# A minibinder for the DRBM domain of Arabidopsis ribonuclease 3-like protein 2

The target is the double-stranded RNA-binding motif (DRBM) domain of ribonuclease 3-like protein 2 from Arabidopsis thaliana. The site lies mostly on its strands, where aromatic and aliphatic side chains sit among charged ones. All structures and outcomes here are computed predictions, and none comes from an assay.

Target sequence: EPIVTLDDLQKQPQPVSMLFKLCHKHKKRIDIKNWKDGNVSIAVIYLDDELLASGRAENKDIARLIAAKEALRKLSE

Starting binder, 75 residues: MSEEEEEEEIRKFRRRIRRIGEEAIEEIRGKSPAEIRRITIEALKELERYRNRPELRALYEFFRSILLDILRENQ

Modelled complex:
């Protein structure tokens, strides 16, 4: 059974929060890290230490949002 | 070696790659360009042992790309 269902994707008002809730529900360890490279914020998301998704944007919250949306999409496949 | 033992070994290598990359990126904050170069080069050297492992390629390339960018910015 996929961690992220089609129904979950349709209910994405806060992708970062949803990602954490779904992964915890399925007892998967999810981890998000952020750092800066010049003017760009990089967010990376790991699932059990495996690289799941990343996002880049000048704004940290936008970088996290991009990464979380990609992570939700990958977990729905 | 069993398939379960191989999977555990790969997970340990992933954690190590994460540690190398993340600690280097955090350590360079507030440092001089010379110190940043030293830290970044050491991290790149430590990553090289994982260069030829297909199971680790995504994680290896991700951090290598970031560290090379940092090195270029501080030369």
């Amino acid at each position: 059974e996929p961690i992220v269902t089609l129904d979950d994707l349709q209910k994405q008002p806060q992708p970062v929060s949803m990602l954490f809730k779904l992964c915890h529900k399925h007892k998967k360890r999810i981890d998000i890290k952020n750092w800066k490279d010049g003017n760009v914020s990089i967010a990376v998301i790991y699932l059990d230490d495996e690289l799941l998704a990343s996002g880049r944007a000048e704004n940290k919250d936008i970088a996290r949002l991009i990464a979380a949306k990609e992570a939700l999409r990958k977990l729905s496949e | 070696m069993s398939e379960e033992e191989e999977e555990e070994e790969i997970r340990k290598f992933r954690r190590r790659i994460r540690r190398i990359g993340e600690e280097a990126i955090e350590e360079i904050r507030g440092k001089s360009p010379a110190e940043i170069r030293r830290i970044t080069i050491e991290a790149l050297k430590e990553l090289e042992r994982y260069r030829n492992r297909p199971e680790l390629r995504a994680l290896y390339e991700f951090f290598r790309s970031i560290l090379l960018d940092i090195l270029r910015e501080n030369q």

Target residues are always labelled as such; all others are the binder's. At the start, helix 1 brings R14, R15 and R18 to an acidic patch of target D31, D49 and E50, and E22 and I25 to target K33, Y46 and W35. Helix 3 lays L59, F62, F63 and I66 across the strands. Each step is compared with the working design, the best one so far.

## Helix 3 across the strands

Step 1 makes two swaps, E42K and F63W. E42, on helix 2, has no lasting target contact, while F63 rests on target W35. The variant is predicted to be a far weaker binder than the starting design and is dropped. No reliable pose emerges. Tryptophan may be too bulky here, but its effect cannot be separated from the charge reversal.

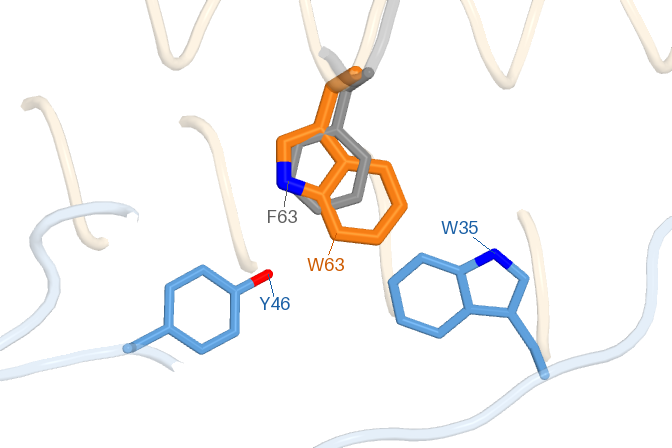
F63W laid onto the earlier pose, with the old side chain gray, the new one orange, and target W35 and Y46 blue. Throughout, dashed lines are the polar contacts of just the one model drawn; only those that persist from model to model count as bonds in the text.

Step 2 tries A58R and E73R, both on helix 3. A58 only grazes target L51, and E73 sits near the likewise negative target D37. With both swaps in, predicted affinity rises sharply, and this becomes the working design. R58 hydrogen-bonds to the backbone of target L51, despite nearby target K74, and R73 forms a salt bridge with target D37. L59 also gains contact with target L51. Replacing repulsion with attraction and adding a hydrogen bond could both help.

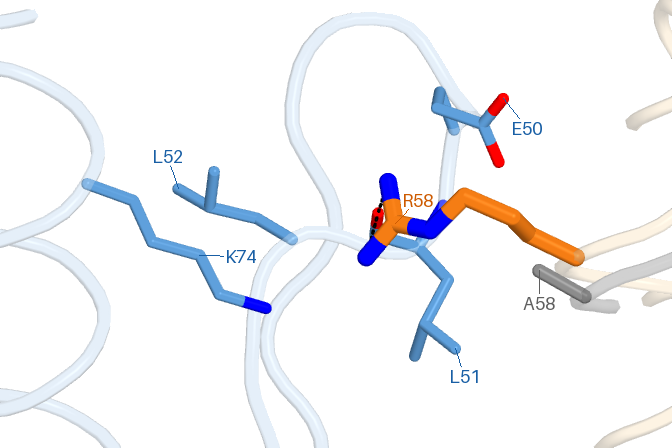
A58R beside target E50, L51, L52 and K74.

Step 3 pairs R58H with L59A. R58 holds that backbone hydrogen bond, and L59 lies against target Y46 and L51. The pair yields a looser binder in the model and is set aside. H58 meets target L51 without the hydrogen bond, A59 hardly reaches it, and R18 loses its packing against target D49. Either shorter side chain could be responsible.

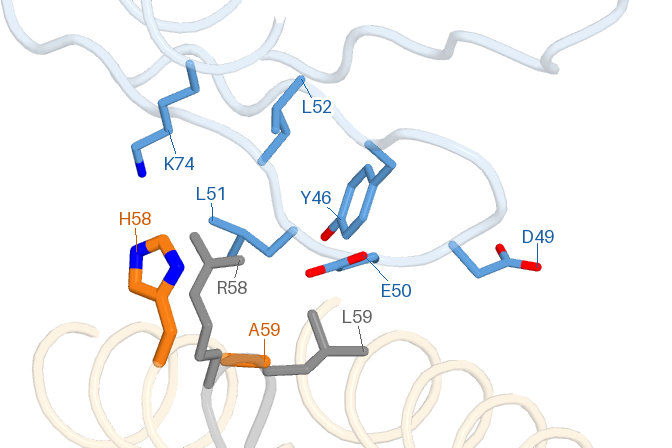
R58H and L59A near target Y46, E50, L51 and K74.

## Around target W35 and Y46

Step 4 is I25L, at a helix 1 position that leans on target W35. The computed result is a gain in binding over the working design, and the swap is kept. L25 still meets target W35, while F62 loses its contact with that ring. Leucine may fit better or favor the helix more than beta-branched isoleucine does; the contacts alone do not explain the gain.

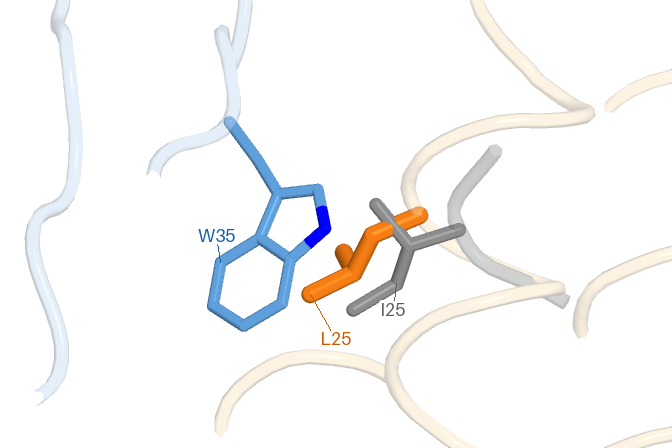
I25L next to target W35.

Step 5 introduces E22F and R58F. E22 lies against target W35 and Y46 and hydrogen-bonds to the latter; R58, in the current model, only brushes target E50 and L51. Carrying both swaps, the modelled complex appears far less stable, so the working design stands. The variant finds no dependable pose. Phenylalanine adds bulk and cannot keep the hydrogen bond from position 22, though either swap may contribute.

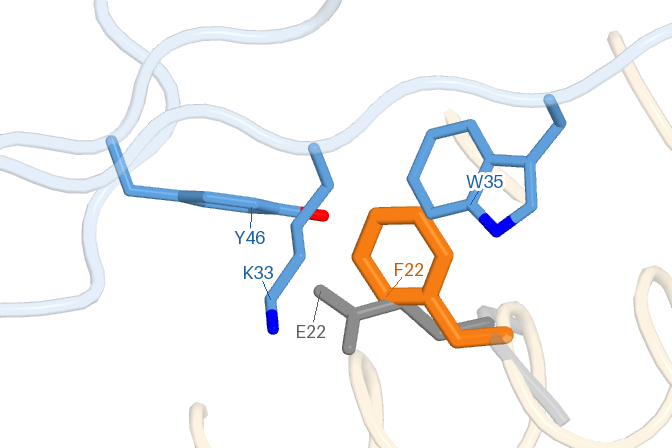
E22F overlaid on the earlier pose, with target K33, W35 and Y46.

Step 6 tests L25M alone, where leucine contacts target W35. The prediction flags a possible no-op for affinity, and L25 stays. Methionine lies against the same ring, suggesting that either hydrophobic side chain serves in this background.

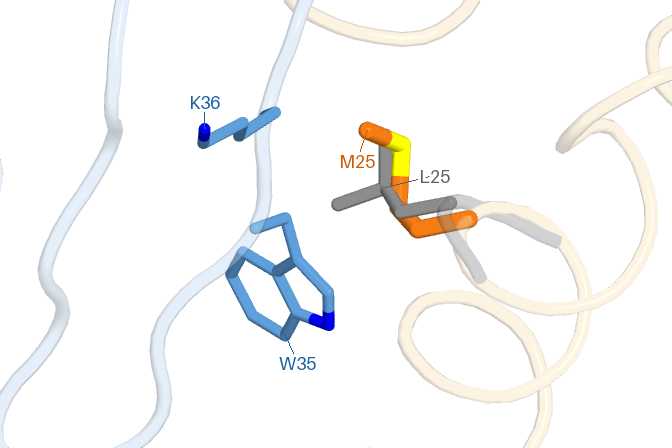
L25M beside target W35 and K36.

Step 7 combines L25M with I66L. L25 rests on target W35, and I66, on helix 3, now just skims target R56. This variant is a stronger predicted binder, and both swaps carry forward. M25 keeps the ring contact, while L66 lightly touches target I42 and R56. Since L25M alone makes little difference, the gain probably comes from I66L or from the combination, although such faint contacts offer little explanation.

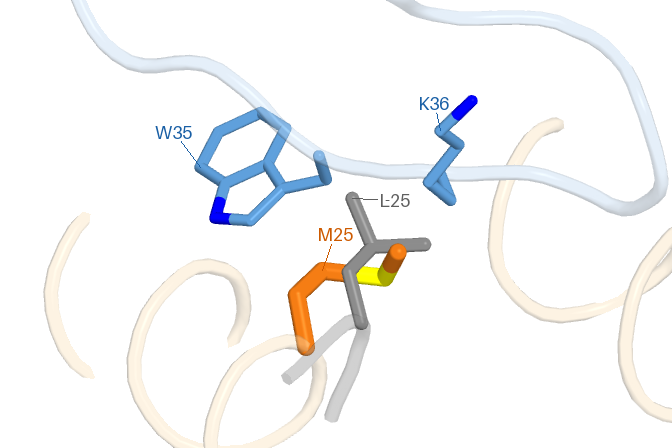
L25M in the double variant, with target W35 and K36.

## The hydrophobic patch and its rim

Step 8 makes R29Q and F62A. R29, in a binder loop, has no regular partner on the target, whereas F62 covers target V44, L51 and S54. With these swaps in the binder, predicted affinity falls steeply, and neither is kept. Q29 hydrogen-bonds to the backbone of target K36 and F63 picks up target Y46, but A62 retains only a glancing contact with target L51. Losing the ring over this largely nonpolar patch is the likely cost.

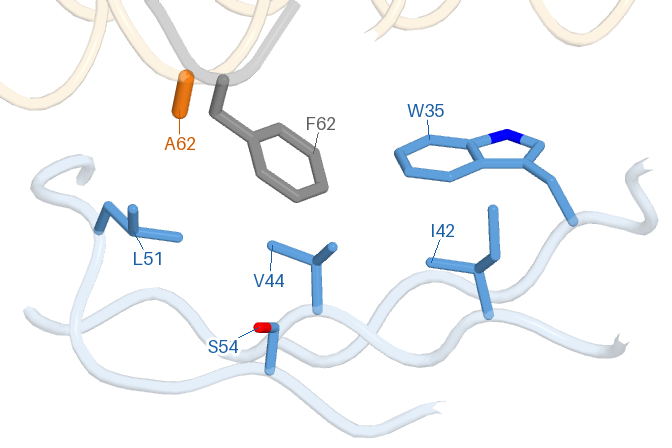
F62A among target W35, I42, V44, L51 and S54.

Step 9 tries E22D and D69I. E22 contacts target K33, W35 and Y46, hydrogen-bonding to the tyrosine; D69, on helix 3, now has no persistent contact. The swaps yield a looser predicted binder and are dropped. D22 keeps the hydrogen bond but loses its packing against target Y46, and I69 grazes target D37 and R56. R18 shifts its packing from target D49 to target D31, and L66 reaches target W35. The shorter acid, or a nonpolar group between charges, may be to blame.

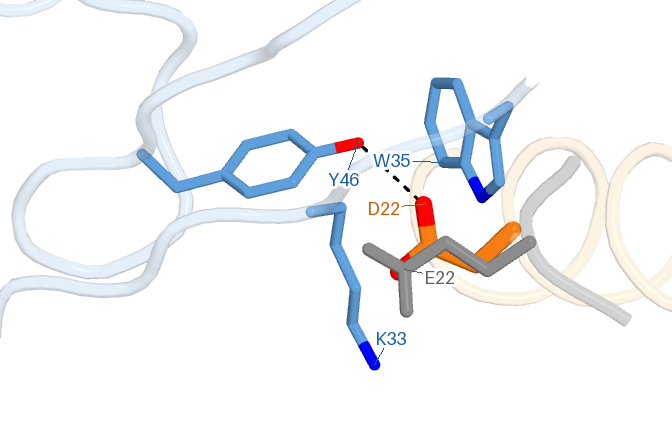
E22D beside target K33, W35 and Y46.

Step 10 pairs E22D with L59A. E22 has the contacts just described, and L59 rests on target Y46 and L51. Computed binding comes out at parity with the working design, which is retained. D22 preserves the glutamate's contacts, A59 meets only target L51, and E26 gains a hydrogen bond to target W35, while R15 loses its salt bridge to target D49. Gains may offset losses. The result casts some suspicion on D69I in step 9.

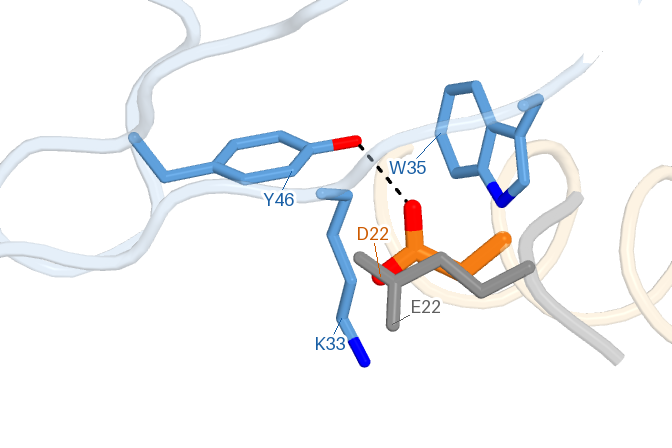
E22D in the variant with L59A, showing target K33, W35 and Y46.

Step 11 is L66K, replacing a leucine in light contact with target I42 and R56. Carrying it, the complex appears less stable in the prediction, so L66 remains. K66 puts a positive charge close to target R56. That repulsion plausibly outweighs the contact F62 regains with target W35.

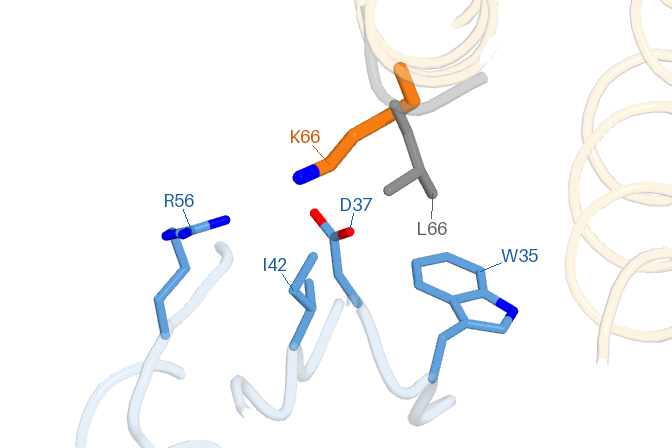
L66K near target W35, D37, I42 and R56.

## The strand at target K36

Step 12 makes E26D and R29Q. E26, on helix 1, brushes target W35, and R29 has no settled contact. The computed flag is a possible no-op for affinity, and the working design is unchanged. D26 hydrogen-bonds to target W35 and Q29 to the backbone of target K36. Such bonds may do little more than replace bonds to water.

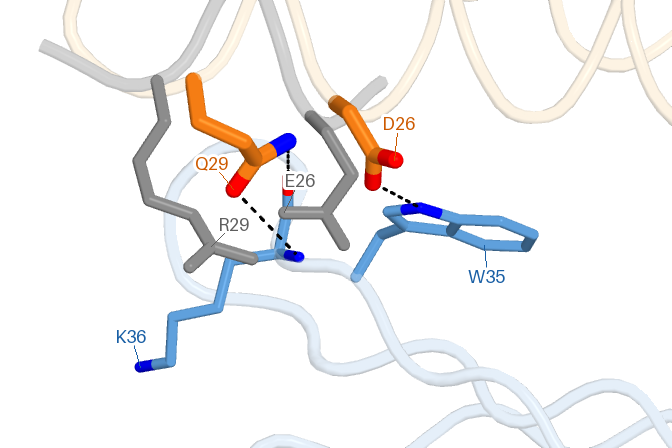
E26D and R29Q alongside target W35 and K36.

Step 13 joins R29Q to R16E on helix 1; neither arginine consistently touches the target. The variant is predicted to be about as effective a binder as the working design and is not adopted. E16 also lacks a partner, and Q29 again bonds to the backbone of target K36. With R29Q tolerated twice, F62A looks like the main cause of the loss in step 8.

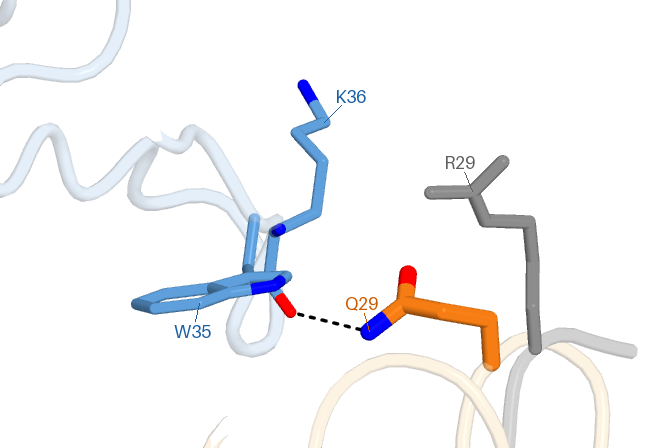
R29Q near target W35 and K36.

## Target Y46, L51 and the acidic patch

Step 14 combines E26D with F62R. E26 skims target W35, while F62 sits on target V44, L51 and S54. When both go in, predicted affinity falls a long way, and the variant is discarded. It has no trustworthy pose. Because E26D is tolerated in step 12, the likelier problem is a charge on the hydrophobic patch.

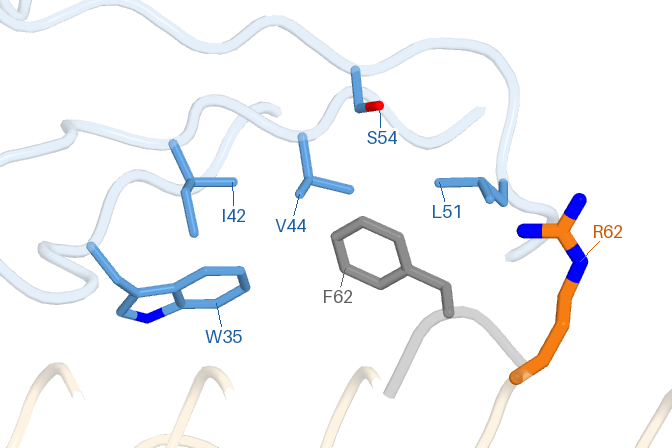
F62R placed on the earlier pose, with target W35, I42, V44, L51 and S54.

Step 15 tries R18E and L59Y. R18 forms salt bridges with target D31 and D49 and lies against target Y46, near target K33; L59 contacts target Y46 and L51. The pair yields a much looser predicted binder and is rejected. No pose can be assigned with confidence. Glutamate would face two target acids, and tyrosine may crowd its neighbors, but neither effect is isolated.

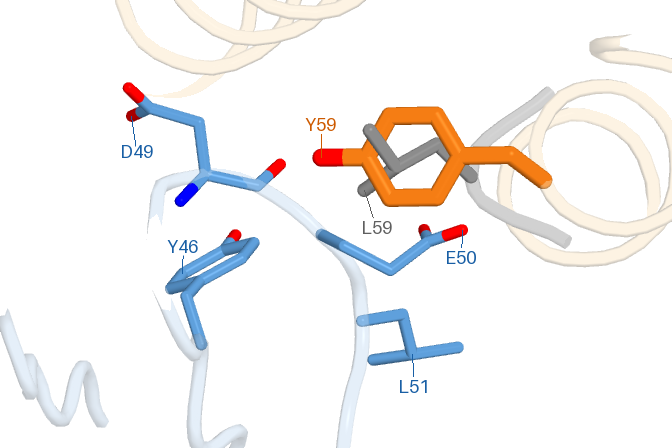
L59Y superimposed on the earlier pose, with target Y46, D49, E50 and L51.

Step 16 makes M25L and R58H. M25 leans on target W35, and R58 hydrogen-bonds to the backbone of target L51. The computed result is a loss of binding, so the working design stands. L25 keeps the ring contact, while H58 only grazes target E50 and L51. As in step 3, histidine lacks the backbone bond, a plausible cost, though M25L may share responsibility.

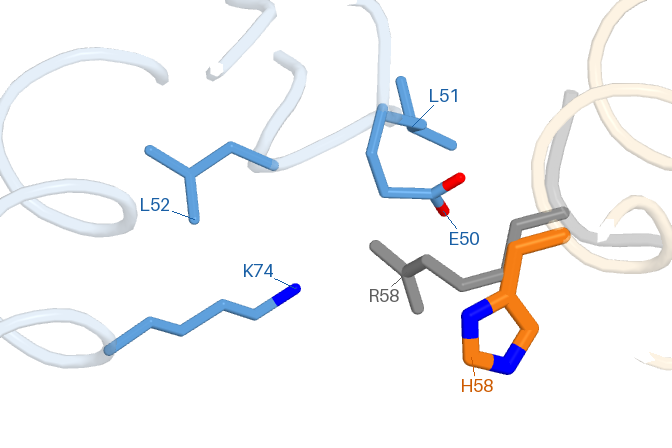
R58H beside target E50, L51, L52 and K74.

Step 17 introduces F63Y and R73G. F63 rests on target W35, and R73 pairs with target D37. The modelled complex appears about as stable as that of the working design, which is kept. Y63 hydrogen-bonds to target W35 and Y46, while G73 gives up the salt bridge. E26 gains packing against target W35, and E22 loses it against target Y46. The new bonds may compensate, or the bridge may matter little once the original acid at 73 is gone.

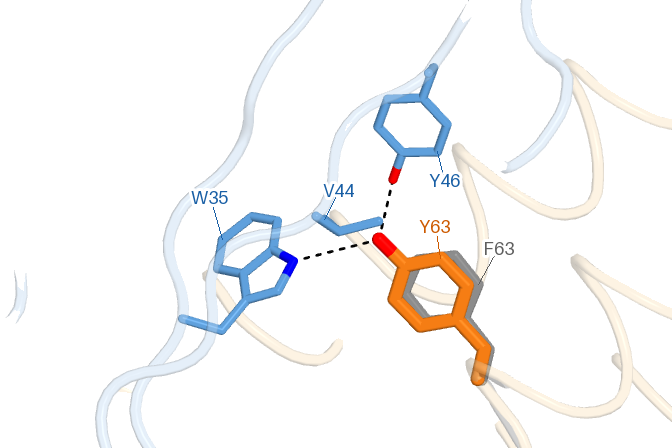
F63Y among target W35, V44 and Y46.

Step 18 pairs E22D with F62G. E22 contacts target K33, W35 and Y46, and F62 covers target V44, L51 and S54. The prediction flags a possible large loss of affinity, and the swaps are dropped. D22 still hydrogen-bonds to target Y46, but G62 scarcely reaches target L51. The pose shifts, bringing F63 onto target Y46 and L51 and M25 onto target I42. The missing ring probably dominates, and glycine may also weaken helix 3.

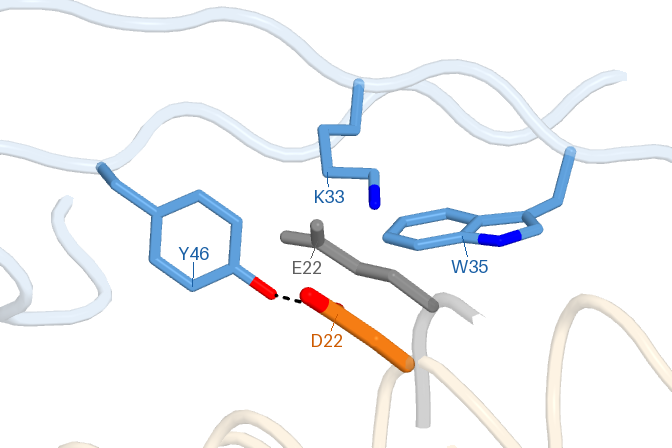
E22D in the variant with F62G, showing target K33, W35 and Y46.

Step 19 combines M25L with L59A. M25 lies on target W35, and L59 on target Y46 and L51. The variant is a far weaker predicted binder and is not kept. L25 holds its contact, but A59 only brushes target L51, and R14 and R15 lose their packing and salt bridge, respectively, with target D49. Similar losses are tolerated in step 10, so the contacts do not explain the size of the drop. The effect of L59A may depend on its companion swap.

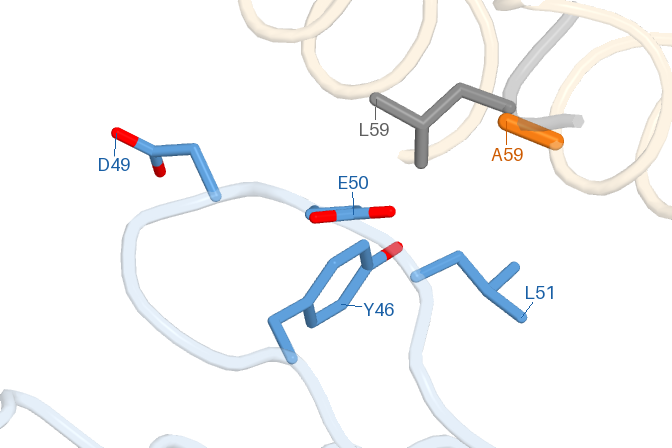
L59A near target Y46, D49, E50 and L51.

## The whole interface

The best design overall comes from step 7 and differs from the start by I25M, A58R, I66L and E73R. It is predicted to bind far better than the starting design, and its interface is modelled with confidence.

Final sequence: MSEEEEEEEIRKFRRRIRRIGEEAMEEIRGKSPAEIRRITIEALKELERYRNRPELRRLYEFFRSLLLDILRRNQ

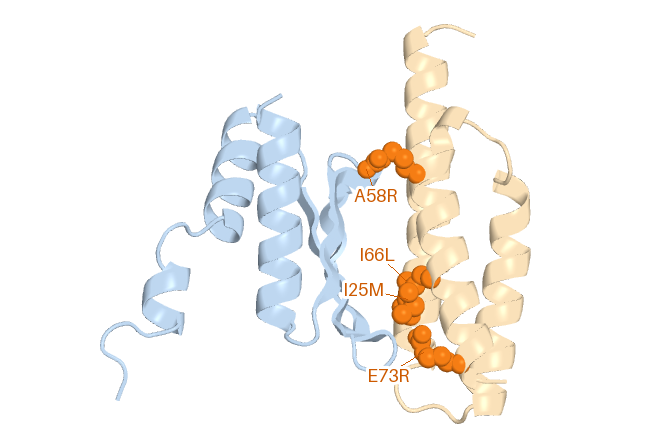
The final complex, with the target pale blue, the binder pale orange, and side chains that differ from the start as orange spheres.

The predictions favor a hydrophobic center bordered by complementary charges. The clearest preference is phenylalanine at 62, over target V44, L51 and S54: every variant replacing it fares far worse, though each includes a second swap. Around it, they favor leucine at 59 against target Y46 and L51, and methionine at 25 and phenylalanine at 63 against target W35. Leucine at 25 matches methionine alongside I66, and tyrosine at 63 is tolerated alongside G73. Leucine is the preferred residue tried at 66.

At the border, the favored design keeps R14, R15 and R18 facing the target's acidic patch and an acid at 22 hydrogen-bonded to target Y46. Arginines at 58 and 73, beneficial as a pair, reach the backbone of target L51 and the side chain of target D37. Extra hydrogen bonds from positions 26 and 29 bring no predicted gain.

The predictions argue against a small or charged residue at 62 and a positive charge at 66 beside target R56. Less certainly, because the evidence comes from paired swaps, they also disfavor an acid at 18, phenylalanine at 22, histidine or phenylalanine at 58, alanine at 59, tryptophan at 63 and isoleucine at 69.